# Changing a minibinder against the chaperone NapD

Target, NapD: MSAQVIQAEQVQEPPLNILGLVVRCVPDQIGPVRQSICALRGAEIHAEDPAGKLVVTLEQLPGEPPIKAIDQIERISGVVSTSLVYHFCDA

Starting binder: SESIIEIIIKIAIYIFKRIKRRGKKNPEEFVDEIAEVIKKLYLEFAGDSGDEESEEELEELIEKFEEFLKEIIEQEEEQ

Structure prediction before any mutation:
């Protein structure tokens, strides 16, 4: 039995890479798509559109390639496409 | 209900706050970088909707955001 009080959130203020994404999904699937995106580490949904567009920021650790995160999101059932609008490297 | 303009402004403010934390304190650089983000976001939304009359709305959006940034910068100086 481990009653450890582990705070695995050391990446609050450090330099991070920020992706600005527009995710398009089938409107009827926006609920499941939202849940799948929220399960991604560092993902935050800032807005949803009834047409099935979601505006997402994804904070990544240095060295993580954007294409891998985009592929991961596009594999979510219901996602039609993902557009990388902005890639900011916070060094 | 939120308009597309309000959504884009929220995202631009979010990105602005993250850039500010990098220690780059050049106000002109912040404004230009965020304006480019606003342009890209708006074109992505407007270009996908099929309406091509969005350039005037883009100019209004950028103008509103510049006014907002001026107010934030002035508040920091007053503080």
């Amino acid at each position: 039995m481990s009653a450890q009080v582990i705070q695995a959130e050391q990446v609050q203020e450090p330099p991070l890479n920020i992706l600005g994404l527009v995710v398009r999904c089938v409107p009827d699937q926006i609920g499941p798509v939202r849940q799948s995106i929220c399960a991604l580490r560092g993902a935050e949904i800032h807005a949803e559109d009834p047409a099935g567009k979601l505006v997402v920021t994804l904070e990544q650790l240095p060295g993580e390639p954007p294409i891998k995160a985009i592929d991961q999101i596009e594999r979510i059932s219901g996602v039609v496409s993902t557009s990388l609008v902005y890639h900011f490297c916070d060094a | 209900s939120e308009s597309i303009i309000e959504i884009i402004i929220k995202i631009a403010i979010y990105i602005f706050k993250r850039i500010k934390r990098r220690g780059k304190k050049n106000p002109e650089e912040f404004v230009d970088e965020i304006a480019e983000v606003i342009k890209k976001l708006y074109l992505e939304f407007a270009g996908d909707s099929g309406d091509e009359e969005s350039e005037e709305e883009l100019e209004e959006l950028i103008e509103k955001f510049e006014e907002f940034l001026k107010e934030i910068i002035e508040q920091e100086e007053e503080q």

All structures and shifts in binding described here were computed by a model, and none was measured.

## R21K

With R21K, the binder was predicted to bind about as before. The change kept a positive charge in helix 1, and neither version could be placed reliably on NapD. The starting sequence remained the working design.

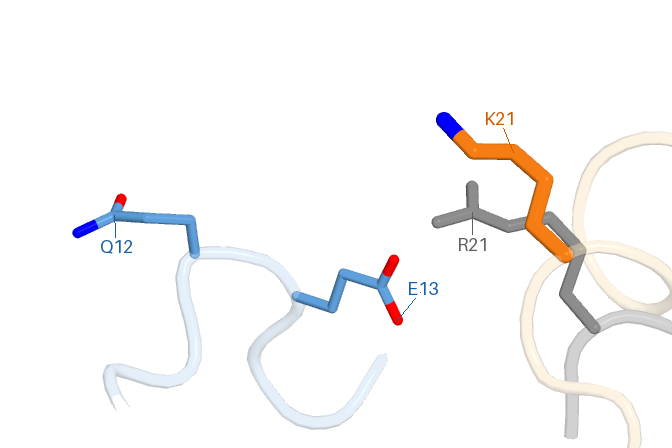
R21K near target Q12 and E13, with the old side chain gray, the new one orange and target residues blue. Here and below, any dashes link polar atoms that lie close in one sampled model; the description keeps to bonds found in a majority of the models.

## I15V

Relative to the working design, I15V made a poorer predicted binder and was dropped. Valine shortened a helix 1 side chain by one carbon, but with the binding mode still uncertain, no contact could explain the loss.

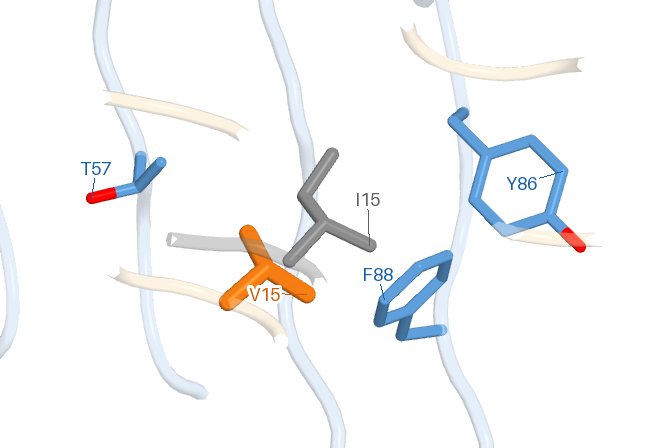
I15V with target T57, Y86 and F88.

## R22E/V37K

The R22E/V37K mutant was judged worse in predicted binding. It reversed a charge in helix 1 and replaced a hydrophobic side chain with a charged one in helix 2. The complex remained unresolved, neither change could be singled out, and both were discarded.

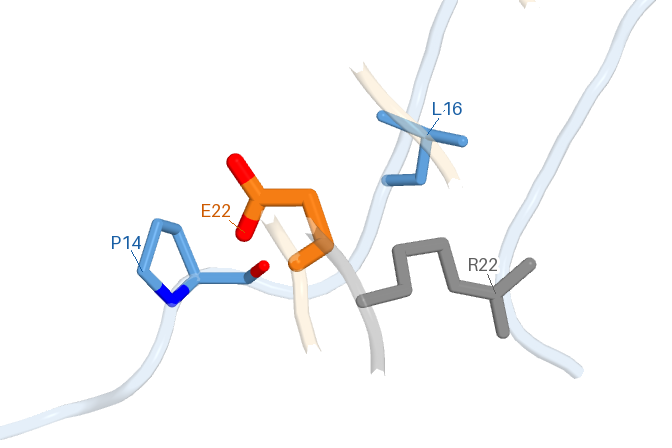
R22E near target P14 and L16, with the old binder laid onto the new pose.

## K40V/L41I

For K40V/L41I, the computed verdict was neutral. Placing β-branched side chains at these neighboring helix 2 positions produced no dependable binding mode, and the working design stood.

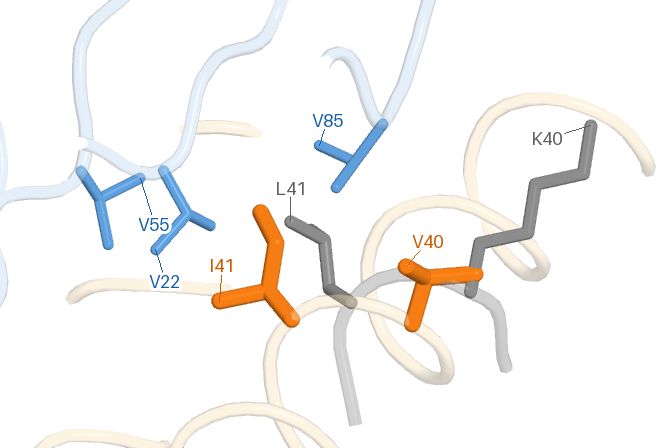
K40V/L41I with target V22, V55 and V85.

## I11V/E71P

Here I11V/E71P raised predicted binding, and the binder took up a well-defined position on NapD for the first time. V11 in helix 1 rested against target strand residues H46 and V55, whereas P71 in helix 3 made no lasting contact. The smaller valine may have fitted the sheet better, or proline may have reshaped helix 3. Their effects were not separated, and both entered the working design.

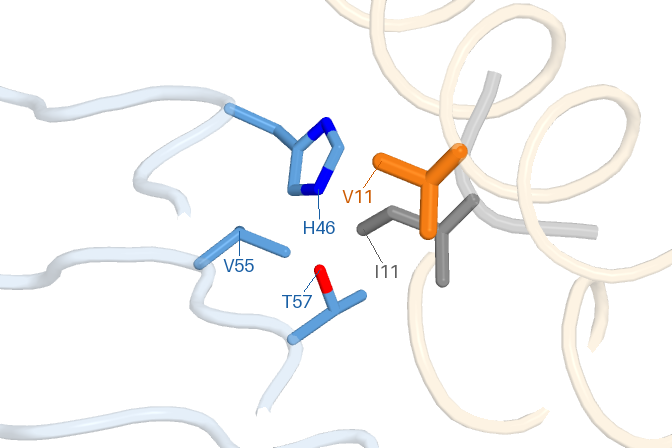
I11V with target H46, V55 and T57.

## Y14H/K25R

With Y14H/K25R, affinity was expected to decrease. Binder Y14 had lain against target H46 and T57 and hydrogen-bonded to target E59, while the binder's loop residue K25 had met target F88. The mutant lost its defined placement and was rejected. Histidine may have been too short to replace tyrosine, although K25R could also have contributed.

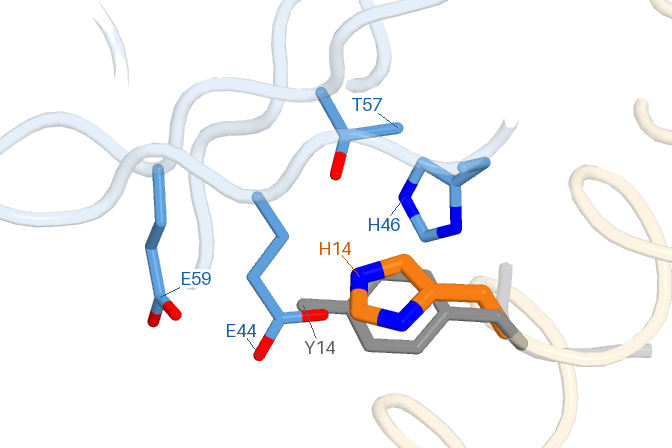
Y14H with target E44, H46, T57 and E59.

## I7L/E33W

Carrying I7L/E33W, the binder was predicted to bind less avidly. Binder I7 had touched target A47, and binder E33 had hydrogen-bonded to target Y86. The mutant could no longer be positioned with confidence, perhaps because of altered branching at position 7 or a bulky ring replacing the carboxylate at 33. Neither change was kept.

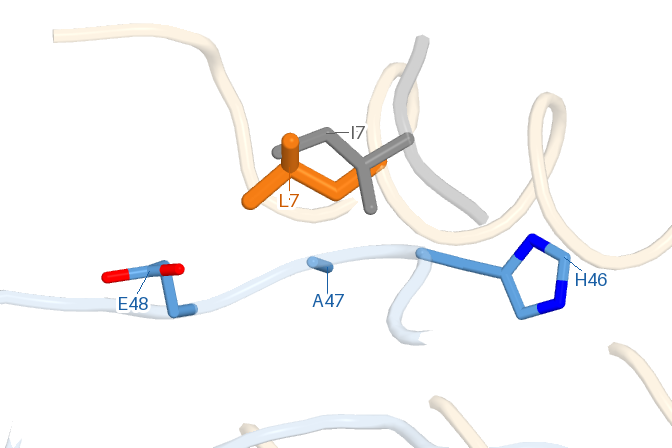
I7L with target H46, A47 and E48.

## I19V

Compared with the working design, I19V gave a better predicted binder and was adopted. Both isoleucine and valine at this helix 1 position lay against the rings of target Y86 and F88. The smaller side chain may have fitted more comfortably, but the unchanged contacts did not explain the gain.

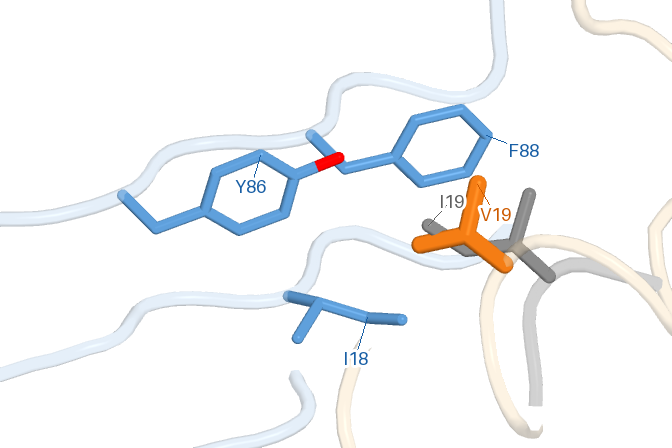
I19V with target I18, Y86 and F88.

## F30L

The F30L mutant was judged better in modelled binding and became the working design. Position 30 in helix 2 only grazed target Y86 with either side chain. Elsewhere, however, binder I15 gained contact with target T57, binder K24 with target F88, and binder I34 with target Y86. Removing the ring may have let these residues settle closer to the sheet.

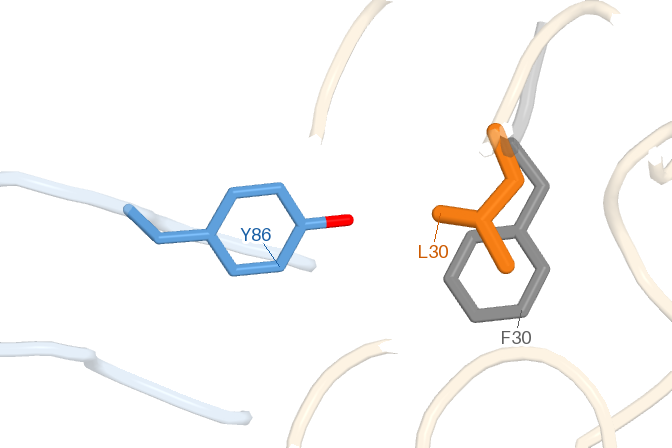
F30L with target Y86.

## I15L/R21K

For I15L/R21K, the predicted effect on binding was neutral. Leucine met target T57 and Y86 as isoleucine had, and binder position 21 formed no persistent contact with either basic side chain. These conservative changes were not retained.

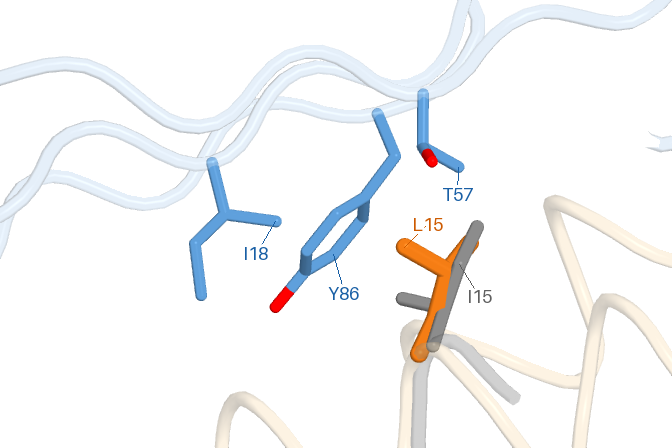
I15L with target I18, T57 and Y86.

## E33Q

Here E33Q lowered predicted binding. The hydrogen bond from binder E33 to target Y86 gave way to a glancing contact, while binder R22 lost its packing against target F88, and binder V37 against target V85. A carboxylate generally accepts a tyrosine hydroxyl's hydrogen bond more strongly than an amide does, so this bond may have steadied the surrounding interface. E33 stayed.

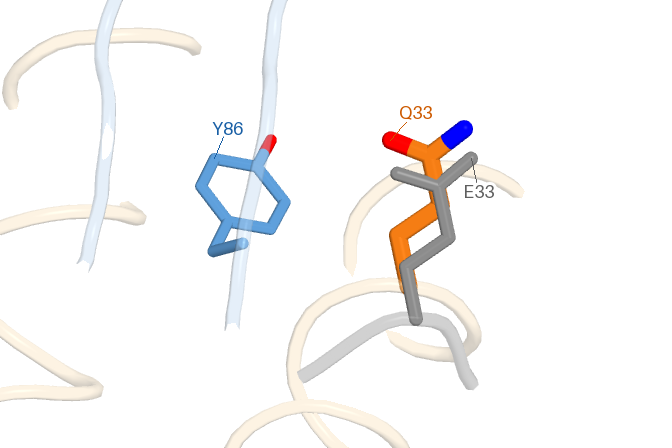
E33Q with target Y86.

## I15L

With I15L alone, affinity was expected to stay put. Contacts with target T57 and Y86 again survived, suggesting that this site accepted either branching pattern at the same side-chain size. The working design kept isoleucine.

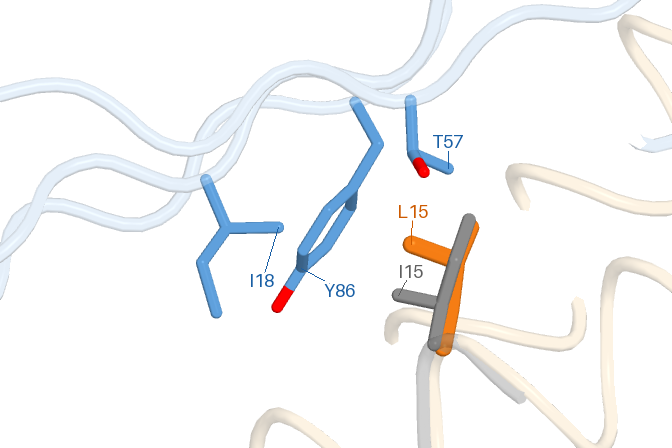
I15L beside target I18, T57 and Y86.

## R18N/K40S

With R18N/K40S, the binder was predicted to hold NapD less tightly. Binder R18 had formed a salt bridge with target E59, but the short, neutral asparagine only brushed target I18 and E59. Binder S40 still met target V85, as lysine had. Binder Y14 also lost a hydrogen bond to target E44, and binder I15 and I34 parted from target T57 and Y86, respectively. The missing salt bridge was a plausible cause, though it was not tested separately. Both changes were dropped.

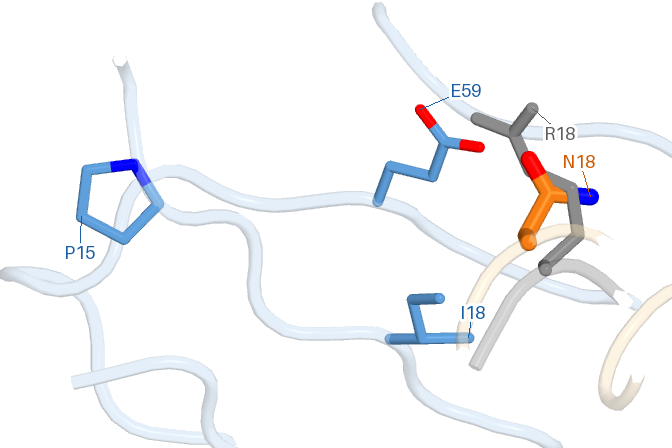
R18N with target P15, I18 and E59.

## R22S/K25I

Relative to the working design, R22S/K25I made a better predicted binder. Binder R22 had formed salt bridges with target E13 and D90 and lain against target L16, F88 and D90; serine kept only the L16 contact. In the binder's loop, I25 took over lysine's contact with target F88, while K24 lost its own. Binder R18 gained packing against target L16 and E59.

Isoleucine may have suited the aromatic ring better than lysine did, and salt bridges to loops can be worth little when exposed to water. Neither change could be credited alone, and both were carried forward.

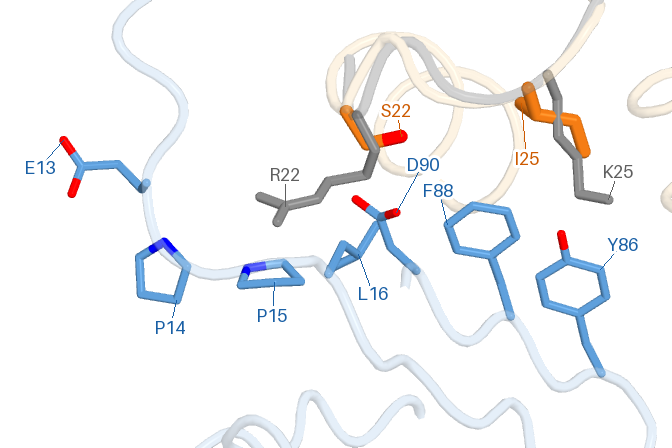
R22S/K25I with target E13, L16, F88, D90 and their neighbors.

## I15L/L69A

The I15L/L69A mutant was judged better in computed binding, and both changes joined the working design. Binder L15 kept contact with target Y86 but not T57, and binder R18 lost its packing against target E59. Position 69 in helix 3 had no stable target contact before or after, so the contacts did not account for the gain. Because I15L had been neutral earlier, the benefit may have come from L69A, from the pairing, or from leucine behaving differently alongside R22S/K25I.

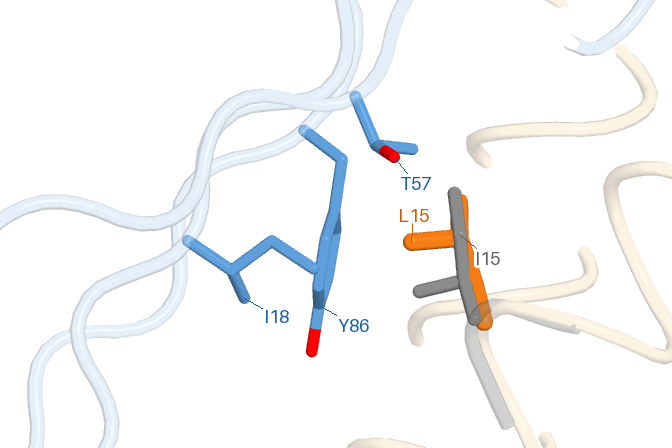
I15L near target I18, T57 and Y86.

## L30A/K40P

For L30A/K40P, the predicted verdict was strongly unfavorable, and the mutant was rejected. Alanine gave up leucine's marginal contact with target Y86, proline only skimmed target V85 where lysine had packed, and binder V19 lost contact with target L16. Proline lacks a backbone amide hydrogen and may have distorted helix 2 within the interface, while alanine may have left a cavity in the binder.

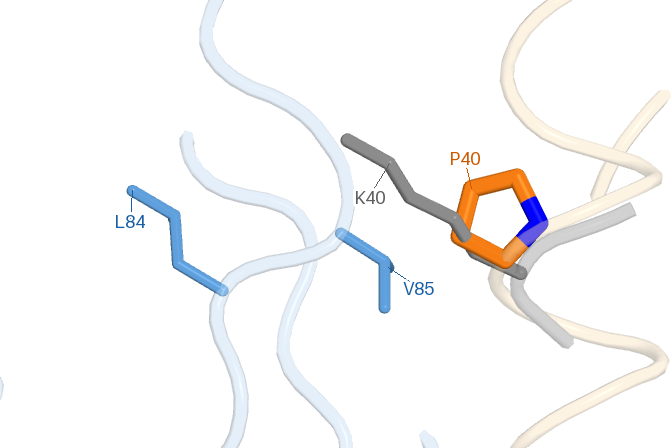
K40P with target L84 and V85.

## D32K/E76F

Here D32K/E76F kept predicted binding steady. Neither position, in helices 2 and 3 respectively, engaged NapD consistently before or after, which probably explained why such large chemical changes were tolerated. The working design was left as it was.

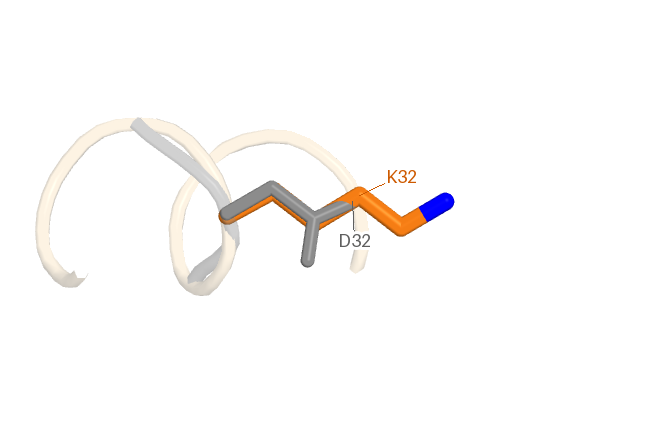
D32K, with no target residue close enough to be drawn.

## V11F/F45R

With V11F/F45R, affinity was expected to fall. Binder F11 reached target H46 and T57 in addition to valine's partner, V55. Binder F45 had rested against target D49, K53 and V55, but arginine scarcely reached K53. Binder K10 lost its hydrogen bond to the backbone of target H46, and binder E44 lost both its contact with target V22 and its hydrogen bond to target S83. The new ring may have wedged the partners apart, or arginine may have been ill suited to a partly hydrophobic patch bearing a lysine. Both changes were discarded.

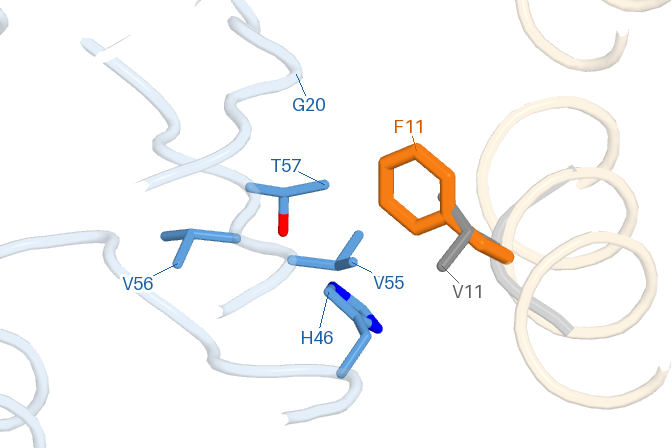
V11F with target H46, V55, T57 and their neighbors.

## I11V/I15L/I19V/R22S/K25I/F30L/L69A/E71P

Together, the retained changes gave the best design overall. Its predicted binding was far better than that of the starting binder, and its interface was modelled with confidence.

Final binder: SESIIEIIIKVAIYLFKRVKRSGKINPEELVDEIAEVIKKLYLEFAGDSGDEESEEELEELIEKFEEFAKPIIEQEEEQ

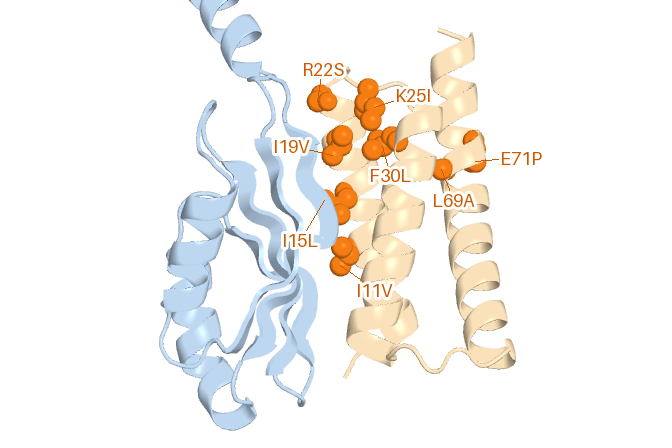
The final complex, with NapD pale blue, the binder pale orange and the side chains that differ from the start as orange spheres.

## What NapD wanted from a binder

The predictions favored two helices laid against NapD's strands, with medium-sized aliphatic side chains around target V85, Y86 and F88. Binder L15, V19, I25, I34, V37 and L41 filled that role, helped by K40. Binder I7, V11 and the aromatic F45 covered the patch around target A47 and V55, while the small S22 met target L16.

The favored polar partners were binder R18, salt-bridged to target E59, and binder E33, hydrogen-bonded to target Y86. Binder Y14 offered a ring to target H46 and T57 and a hydrogen bond to target E44. Binder K10 bonded to the backbone of target H46, and the binder's own E44 engaged target R24 and S83.

The predictions disfavored neutralizing binder E33 and, in the starting design, shortening I15 to valine. On the less certain evidence of paired changes, they also argued against replacing binder Y14, R18 or F45, adding bulk at position 11 or 33, and above all combining alanine at 30 with a proline in helix 2.